The target is an Endonuclease/Exonuclease/phosphatase family protein from Geodermatophilaceae.

Target sequence: MALYTAKFPGSRSYEAEIDRAVDWIEAASGEGPVVLAGDFNSPITTTQKQYDQVARRLDNLGLVDVYRTARDLEHGEPPVEATYYHHRRRERGFHIDHIWLPADWADGAKVDVGDFDTWIAPGLSDHVPVTAHLDDSRFMATL

Starting minibinder: MFLRPLPDLSIVTNRRDRRDRDRPVRPGEVRRYRVTLASGTRLVVTVVALSDRSTAARIRRER

The predicted pose of the binder on its target:
């Protein structure tokens, strides 16, 4: 799921926006499978402690970060790819964009992270896309 | 979120380029997409933009 964002004058706190998103996900999860995707802005403005609390809430619902699953990253292990480049500088990379989805869907999923030379260097964005390709057989079994 | 008529469902974050023909979902907007997979399975994807930066979805099989 892709989020195309535009900043408005007087932008809201990232923390407040993430909390509202998680509240909605928790309320909706009893009605079927849910996905939360977008810019979590951690650890830039959202602290690591606050993101860890968000991650625990999502994990308690049976969701996983599909990127971390696809890269076999253990808890606490840093990401190996950036999703955002501050001022479009190659050396200022951060991993702040995430896709949380049901754990059963992540099994067998393939994840691509866009590269700097394709997305950042030409000036298309200061973010690269994260793409999760779901295995149809596992995805359908849980619907 | 960008959905394509492919064998598998793809979920993509934060794509912003001029070749992208889908408009961003605005905060508070709800969109429904009907997607047919290569298998013939039909899905209904309900997308909600919860903020300028995050999108949630619920996915169900259409009968």
């Amino acid at each position: 799921m892709a989020l195309y964002t535009a900043k408005f004058p007087g932008s809201r706190s990232y923390e407040a926006e993430i909390d509202r998103a998680v509240d909605w996900i928790e309320a909706a999860s009893g009605e079927g499978p849910v996905v939360l995707a977008g810019d979590f802005n951690s650890p830039i403005t959202t602290t690591q402690k606050q993101y860890d609390q968000v991650a625990r809430r999502l994990d308690n619902l049976g969701l996983v970060d599909v990127y971390r699953t696809a890269r076999d990253l253990e808890h606490g292990e840093p990401p190996v790819e950036a999703t955002y480049y501050h001022h479009r500088r190659r050396e200022r990379g951060f991993h702040i964009d995430h896709i949380w989805l049901p754990a059963d869907w992540a099994d067998g999923a393939k994840v691509d992270v866009g590269d700097f030379d394709t997305w950042i260097a030409p000036g298309l964005s200061d973010h690269v896309p994260v793409t999760a390709h779901l295995d149809d057989s596992r995805f359908m079994a849980t619907l | 979120m960008f959905l394509r008529p492919l064998p598998d469902l793809s979920i993509v974050t934060n794509r912003r380029d001029r070749r992208d023909r889908d408009r961003p979902v605005r905060p508070g907007e709800v969109r429904r997409y009907r997607v047919t997979l290569a298998s013939g399975t039909r899905l209904v994807v309900t997308v909600v933009a919860l903020s300028d930066r995050s999108t949630a979805a619920r996915i169900r099989r259409e009968r």

All structures and changes in binding below are computed predictions, and none has been confirmed by measurement.

What does M1K/L9Q do to the starting design, our first reference? It makes two binder loop residues polar. Neither has known contacts, since the reference cannot be placed reliably on the target.

Result: The pair is predicted to be harmless but no help. The binding mode stays uncertain, and the reference is unchanged.

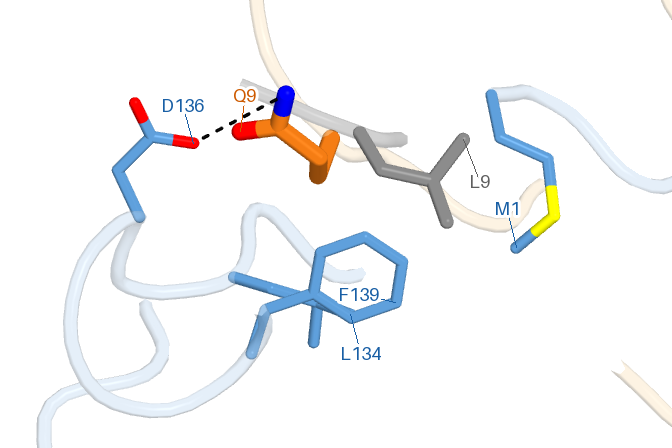
L9Q near target L134, D136 and F139, with the old side chain gray, the new one orange and target residues blue. Here and below, any dashes link polar atoms that lie close in one sampled model; the description keeps to bonds found in a majority of the models.

How about L9P/T13P? This step puts prolines into a binder loop and strand 2, again with no contacts to go on.

Result: The variant is expected to be a weaker binder and still has no clear placement. Proline lacks a backbone NH, which may be costly in a strand.

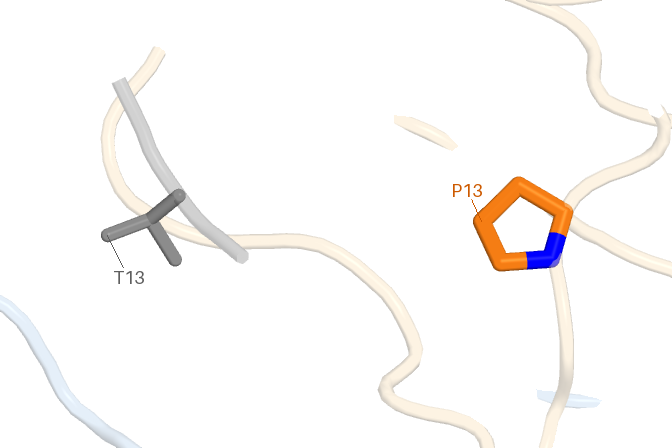
T13P, with the old binder laid onto the new pose and no target residue close enough to draw.

What happens with I11G/S54R? It removes a side chain from binder strand 2 and adds a long, charged one to strand 5. The old residues' partners are unknown.

Result: These mutations are predicted to be harmful. The complex remains ill defined, so contacts offer no explanation.

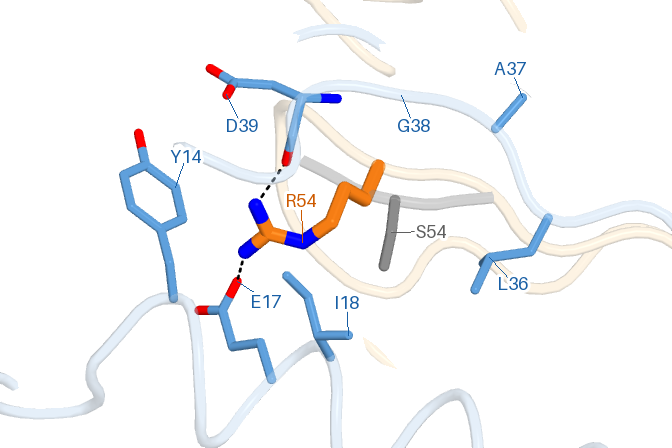
S54R near target Y14, E17 and D39.

And T55H/R58L? Both positions lie in binder strand 5, with no established partners.

Result: This design is expected to be a far stronger binder and becomes the reference, now with a well-defined pose. Binder H55 rests against target T5 and A6 and makes a backbone hydrogen bond with target A37, while binder L58 meets target E31, G32 and V34. Backbone pairing and a nonpolar contact plausibly anchor the strand, though neither mutation can be credited alone.

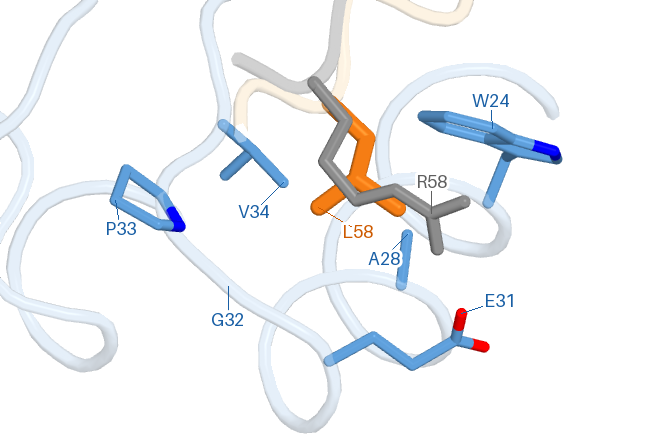
R58L beside target W24, E31, G32 and V34.

What comes of I11T/R15M/P27A? Binder I11 sits against target L3, V35 and I99 and pairs its backbone with target A132. In the binder's loops, R15 contacts target Y4 and T5, and P27 touches target F8.

Result: The trio is predicted to be very harmful, and the defined pose disappears. A smaller, polar threonine probably suits I11's hydrophobic surroundings poorly, but the loop mutations may contribute.

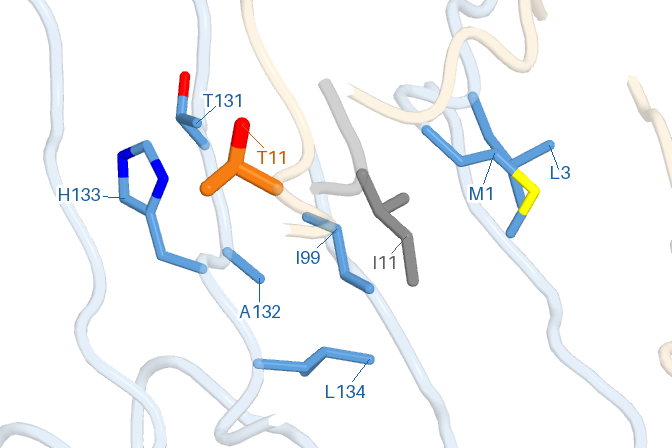
I11T near target L3, I99 and A132, with the variant laid onto the earlier pose.

How does A56V/L58K fare? In binder strand 5, A56 touches target W24 and I25, and L58 lies against target E31, G32 and V34.

Result: A weaker binder is expected. Binder K58 gains a salt bridge with target E31 but leaves G32 and V34, and binder V56 keeps only target W24. Binder D8 also comes near the like-charged target D136. The new ion pair apparently cannot make up for the lost packing.

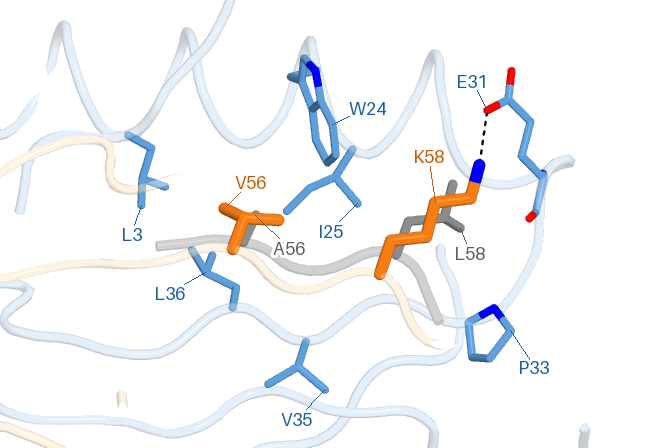
L58K and A56V near target W24, I25 and E31.

What about N14D/A38P, both in binder loops? N14 hydrogen bonds to target T5 and D97 and touches target H127. Binder A38 has no lasting partner.

Result: The pair is predicted to be helpful and is carried forward. Binder D14 keeps only the T5 bond, and P38 stays out of contact. Next door, binder R15 trades target Y4 and T5 for a salt bridge with target D39 and a hydrogen bond to S125. That rearrangement may explain the gain.

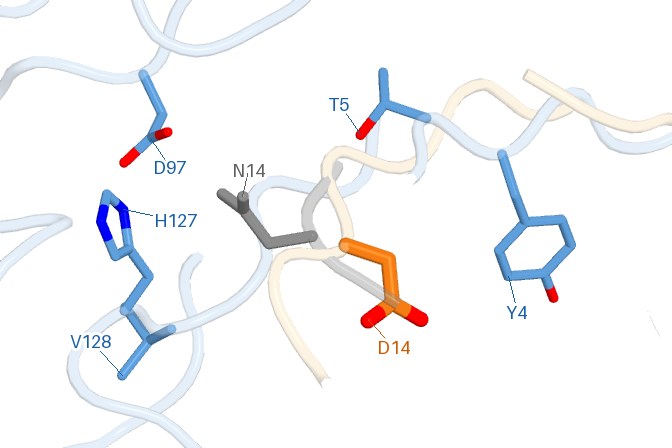
N14D near target T5, D97 and H127.

What follows from I11T/L50I? Binder I11 contacts target V35, I99 and A132, and L50, in binder strand 4, leans on target helix residues A21 and W24.

Result: The variant is expected to be a much weaker binder, with no reliable placement. Both designs carrying I11T lose their pose, which suggests a need for hydrophobic bulk there, although the mutation is never tested alone.

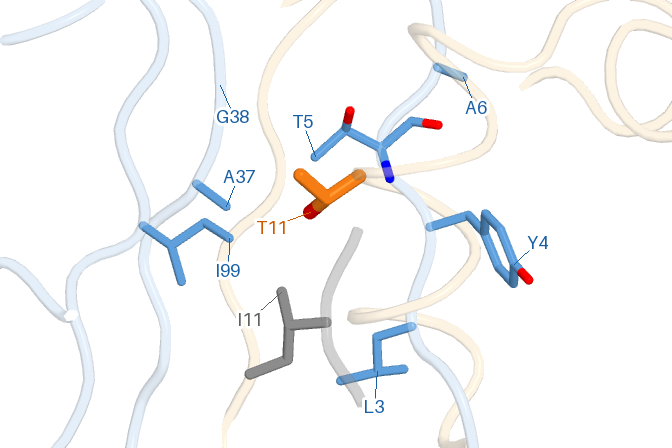
I11T near target L3, A37 and I99, with the variant laid onto the earlier pose.

How does the complex respond to F2L/D22R? F2, in binder strand 1, lies against target Y4 and pairs with its backbone. D22, in the binder's helix, makes no regular contact.

Result: The predicted harm is large. Neither new residue holds on to the target, and binder M1, L3 and R4 lose contacts too. The N-terminal strand seems to peel away, and a new salt bridge from binder D17 to target R88 does not compensate.

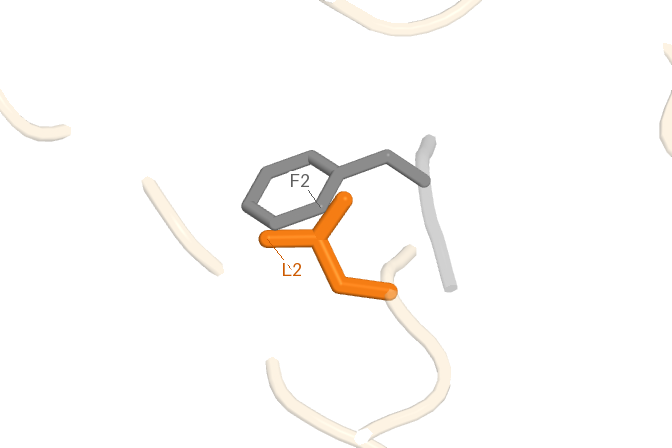
F2L, with the old binder laid onto the new pose and no target residue close enough to draw.

What is the effect of the loop mutations L9W/R16K? Binder L9 touches target M1, D136 and F139 and pairs with the backbone of target L134. Binder R16 rests on target W119.

Result: A far weaker binder is expected. Binder W9 keeps most of those partners but loses target M1, and binder K16 only grazes target W119. Binder L3, R4 and L6 also lose contacts. Tryptophan may crowd out the N-terminal segment, and lysine lacks arginine's flat group for stacking on a ring.

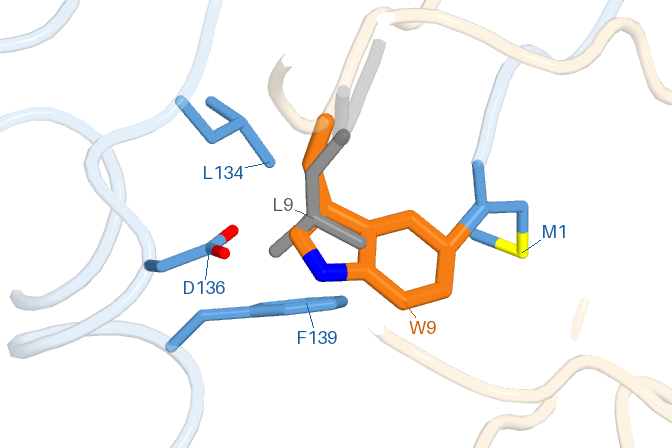
L9W among target M1, L134, D136 and F139.

Where does R18Q/P27S lead? R18, in the binder's helix, just brushes target A6, while binder loop residue P27 touches target F8.

Result: This step is predicted to be harmful. Binder Q18 brushes target K7, and binder S27 still reaches target F8, but binder R26 loses it. Without proline, the loop may be less well ordered.

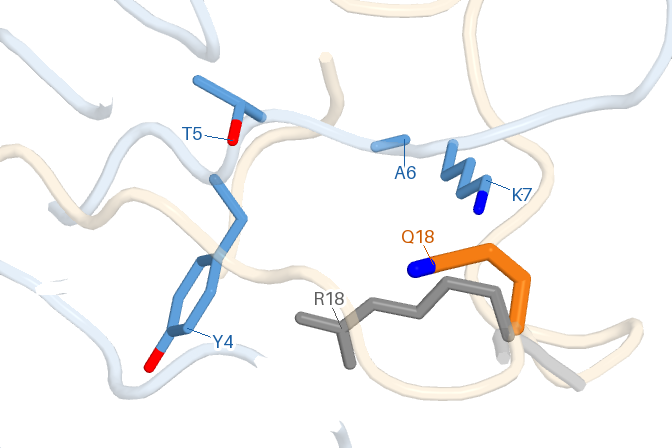
R18Q near target A6 and K7.

What if the binder takes L3F/L6F? Its strand 1 residue L3 contacts target M1 and L3, and its loop residue L6 touches target A2 and pairs with the backbone of target M1.

Result: The mutations are predicted to be very harmful. Neither phenylalanine stays in contact, and binder F2 and R4 lose their backbone bonds to the target. The rings are probably too bulky for this strand pairing.

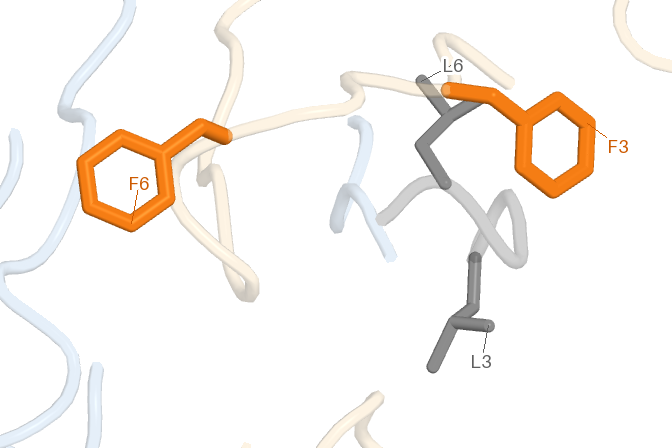
L3F and L6F, with the old binder laid onto the new pose and no target residue close enough to draw.

What does T13V/R23L/V30T bring? T13, in binder strand 2, touches target D97 and I99 and hydrogen bonds to the backbone of target V130. Binder R23 and V30 have no regular partners.

Result: This variant is expected to be a stronger binder and becomes the reference. Binder V13 keeps the backbone pairing and adds target A37 and G38, while binder L23 and T30 remain out of contact. The pose shifts, with binder M1 and F2 leaving target Y4 and binder D8 reaching target H133. Valine has threonine's shape without the hydroxyl and may fit this largely nonpolar spot better, though it is not tested alone.

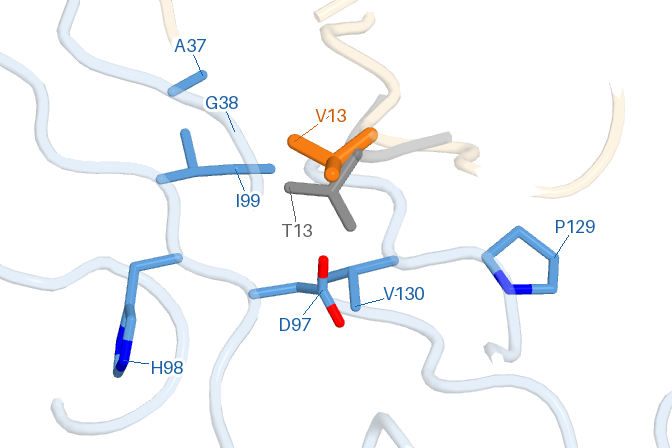
T13V among target A37, G38, I99 and V130.

How about L50A/L58Q? Binder L50 contacts target R20, A21 and L36, and binder L58 meets target W24, E31, G32 and V34.

Result: The pair is predicted to be harmful, and the pose moves. Binder A50 loses leucine's packing, making only a backbone bond with target I18. Binder Q58 hydrogen bonds to target A28 but loses G32. New polar bonds again seem a poor trade for nonpolar contact.

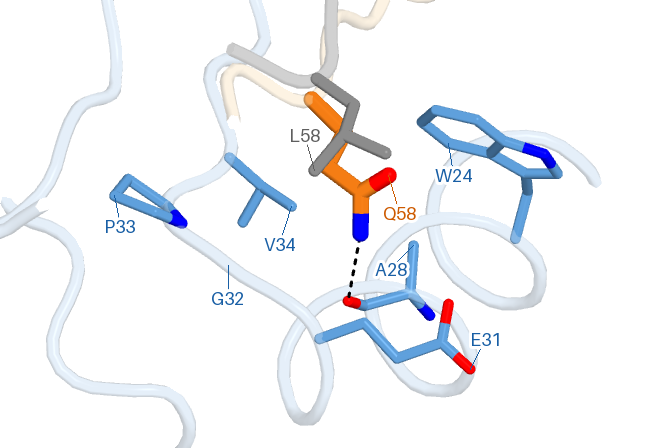
L58Q near target W24, A28, E31 and V34.

What happens with T41F/S51K/R53L? In binder strand 4, T41 touches target M140 and S51 touches target E17. Binder loop residue R53 lies against target D39 and pairs with its backbone.

Result: The design is expected to be a much weaker binder and can no longer be placed with confidence. Losing a positive charge beside target D39 may matter, as may the extra bulk at binder positions 41 and 51.

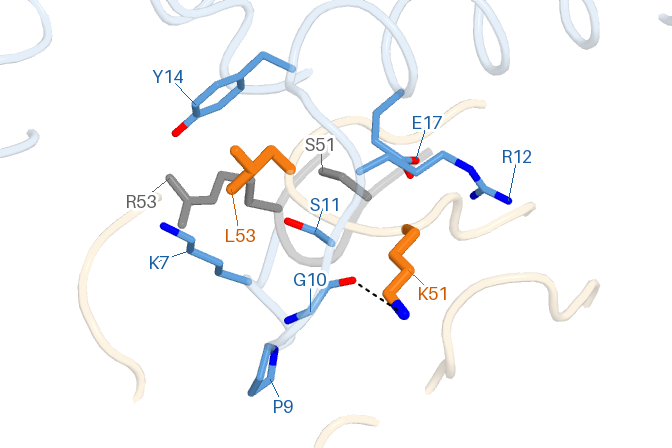
R53L and S51K near target R12, Y14 and E17.

And the loop mutations L6G/D8P? Binder L6 no longer has a steady partner, while binder D8 touches and hydrogen bonds to target H133.

Result: These are predicted to be helpful, and both are kept. Binder G6 makes no contact and P8 still touches target H133. Binder S10 now hydrogen bonds to that histidine, and binder L9 to target D136. Glycine and proline may shape a better turn, and removing a negative charge near target D136 could also help.

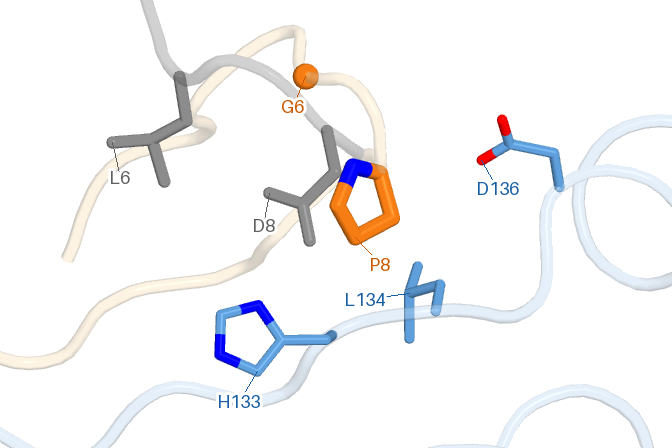
D8P and L6G near target H133, L134 and D136.

How does V12Q/V48E/L58I fare? V12, in binder strand 2, skims target V130 and T131. Binder V48, in strand 4, touches target W24, and binder L58 meets target W24, E31 and G32.

Result: A far weaker binder is expected, even though binder Q12 hydrogen bonds to target T131, E48 does so to target W24, and I58 adds target A28. Binder S10, I59 and R60 lose contacts, including R60's salt bridge with target E31. Placing a charge against W24 may be costly, or isoleucine's branching may disturb strand 5.

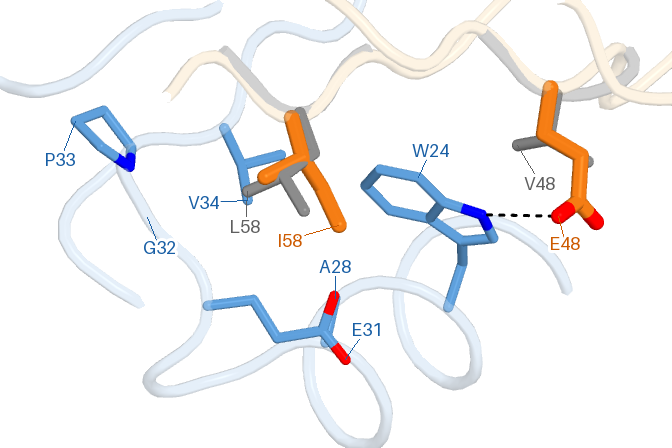
L58I and V48E near target W24, A28 and E31.

What about R60H/R61Y, in binder strand 5? R60 forms a salt bridge with target E31, and R61 only grazes target M140 and L143.

Result: The pair is predicted to be very harmful. Binder Y61 settles against target M140 and L143, but binder H60 loses touch with the target, and binder L50 leaves target R20. Shorter and mostly neutral, histidine probably cannot replace the salt bridge.

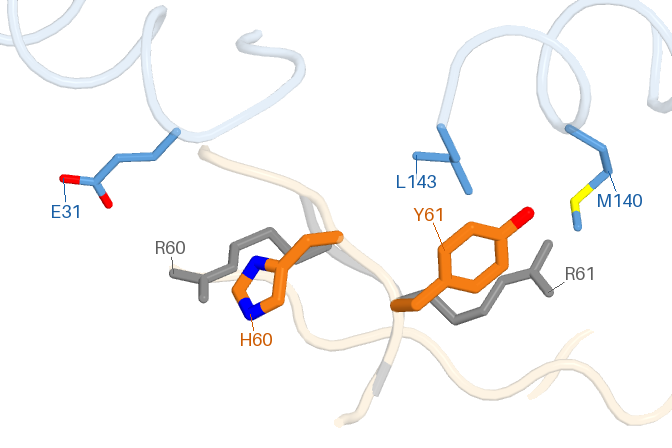
R61Y and R60H near target E31, M140 and L143.

What comes of D14P/P27S, both in binder loops? D14 rests on target P129, and P27 now lies against target R20.

Result: This variant is expected to be a much weaker binder. Both new residues keep only glancing contact, and binder R15 swings toward target W119, giving up its salt bridge with target D39. Moving the prolines probably reshapes both loops.

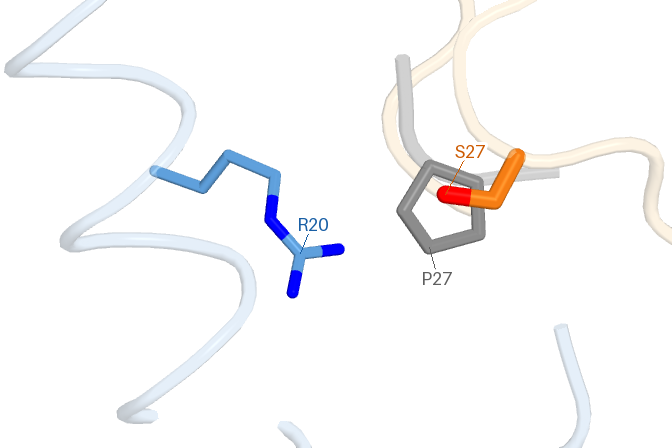
P27S beside target R20.

The best design overall is the reference set by L6G/D8P, which also carries T55H/R58L, N14D/A38P and T13V/R23L/V30T. It has a confidently modelled interface and is expected to be a far stronger binder than the start.

Final sequence: MFLRPGPPLSIVVDRRDRRDRDLPVRPGETRRYRVTLPSGTRLVVTVVALSDRSHAALIRRER

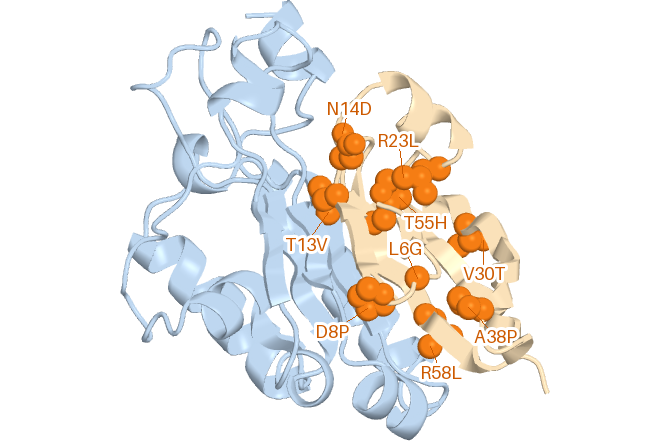
The final complex, with the target pale blue, the binder pale orange and side chains that differ from the start as orange spheres.

So what does this target want? The predictions favor backbone pairing along two stretches: binder L9, I11 and V13 with target L134, A132 and V130, and binder R53, H55, A57 and I59 with target D39, A37, V35 and P33.

Around that pairing, they favor hydrophobic side chains of moderate size. Binder I11 and V13 cover target I99, and binder L9 and I59 meet target F139. Binder V48, L50, the small A56 and L58 line the target helix around A21 and W24. Arginines suit the acidic sites, with binder R15 and R53 at target D39 and R60 at target E31, while binder R16 rests on target W119. Prolines at binder positions 8 and 27 appear to suit their loops.

The predictions disfavor polar replacements at binder positions 11, 48 and 58, shrinking L50, adding large rings near the binder's N-terminus, and giving up those arginines. Because mutations always come in groups, each preference is an inference. Still, a new hydrogen bond or salt bridge repeatedly fails to pay for the contacts lost around it.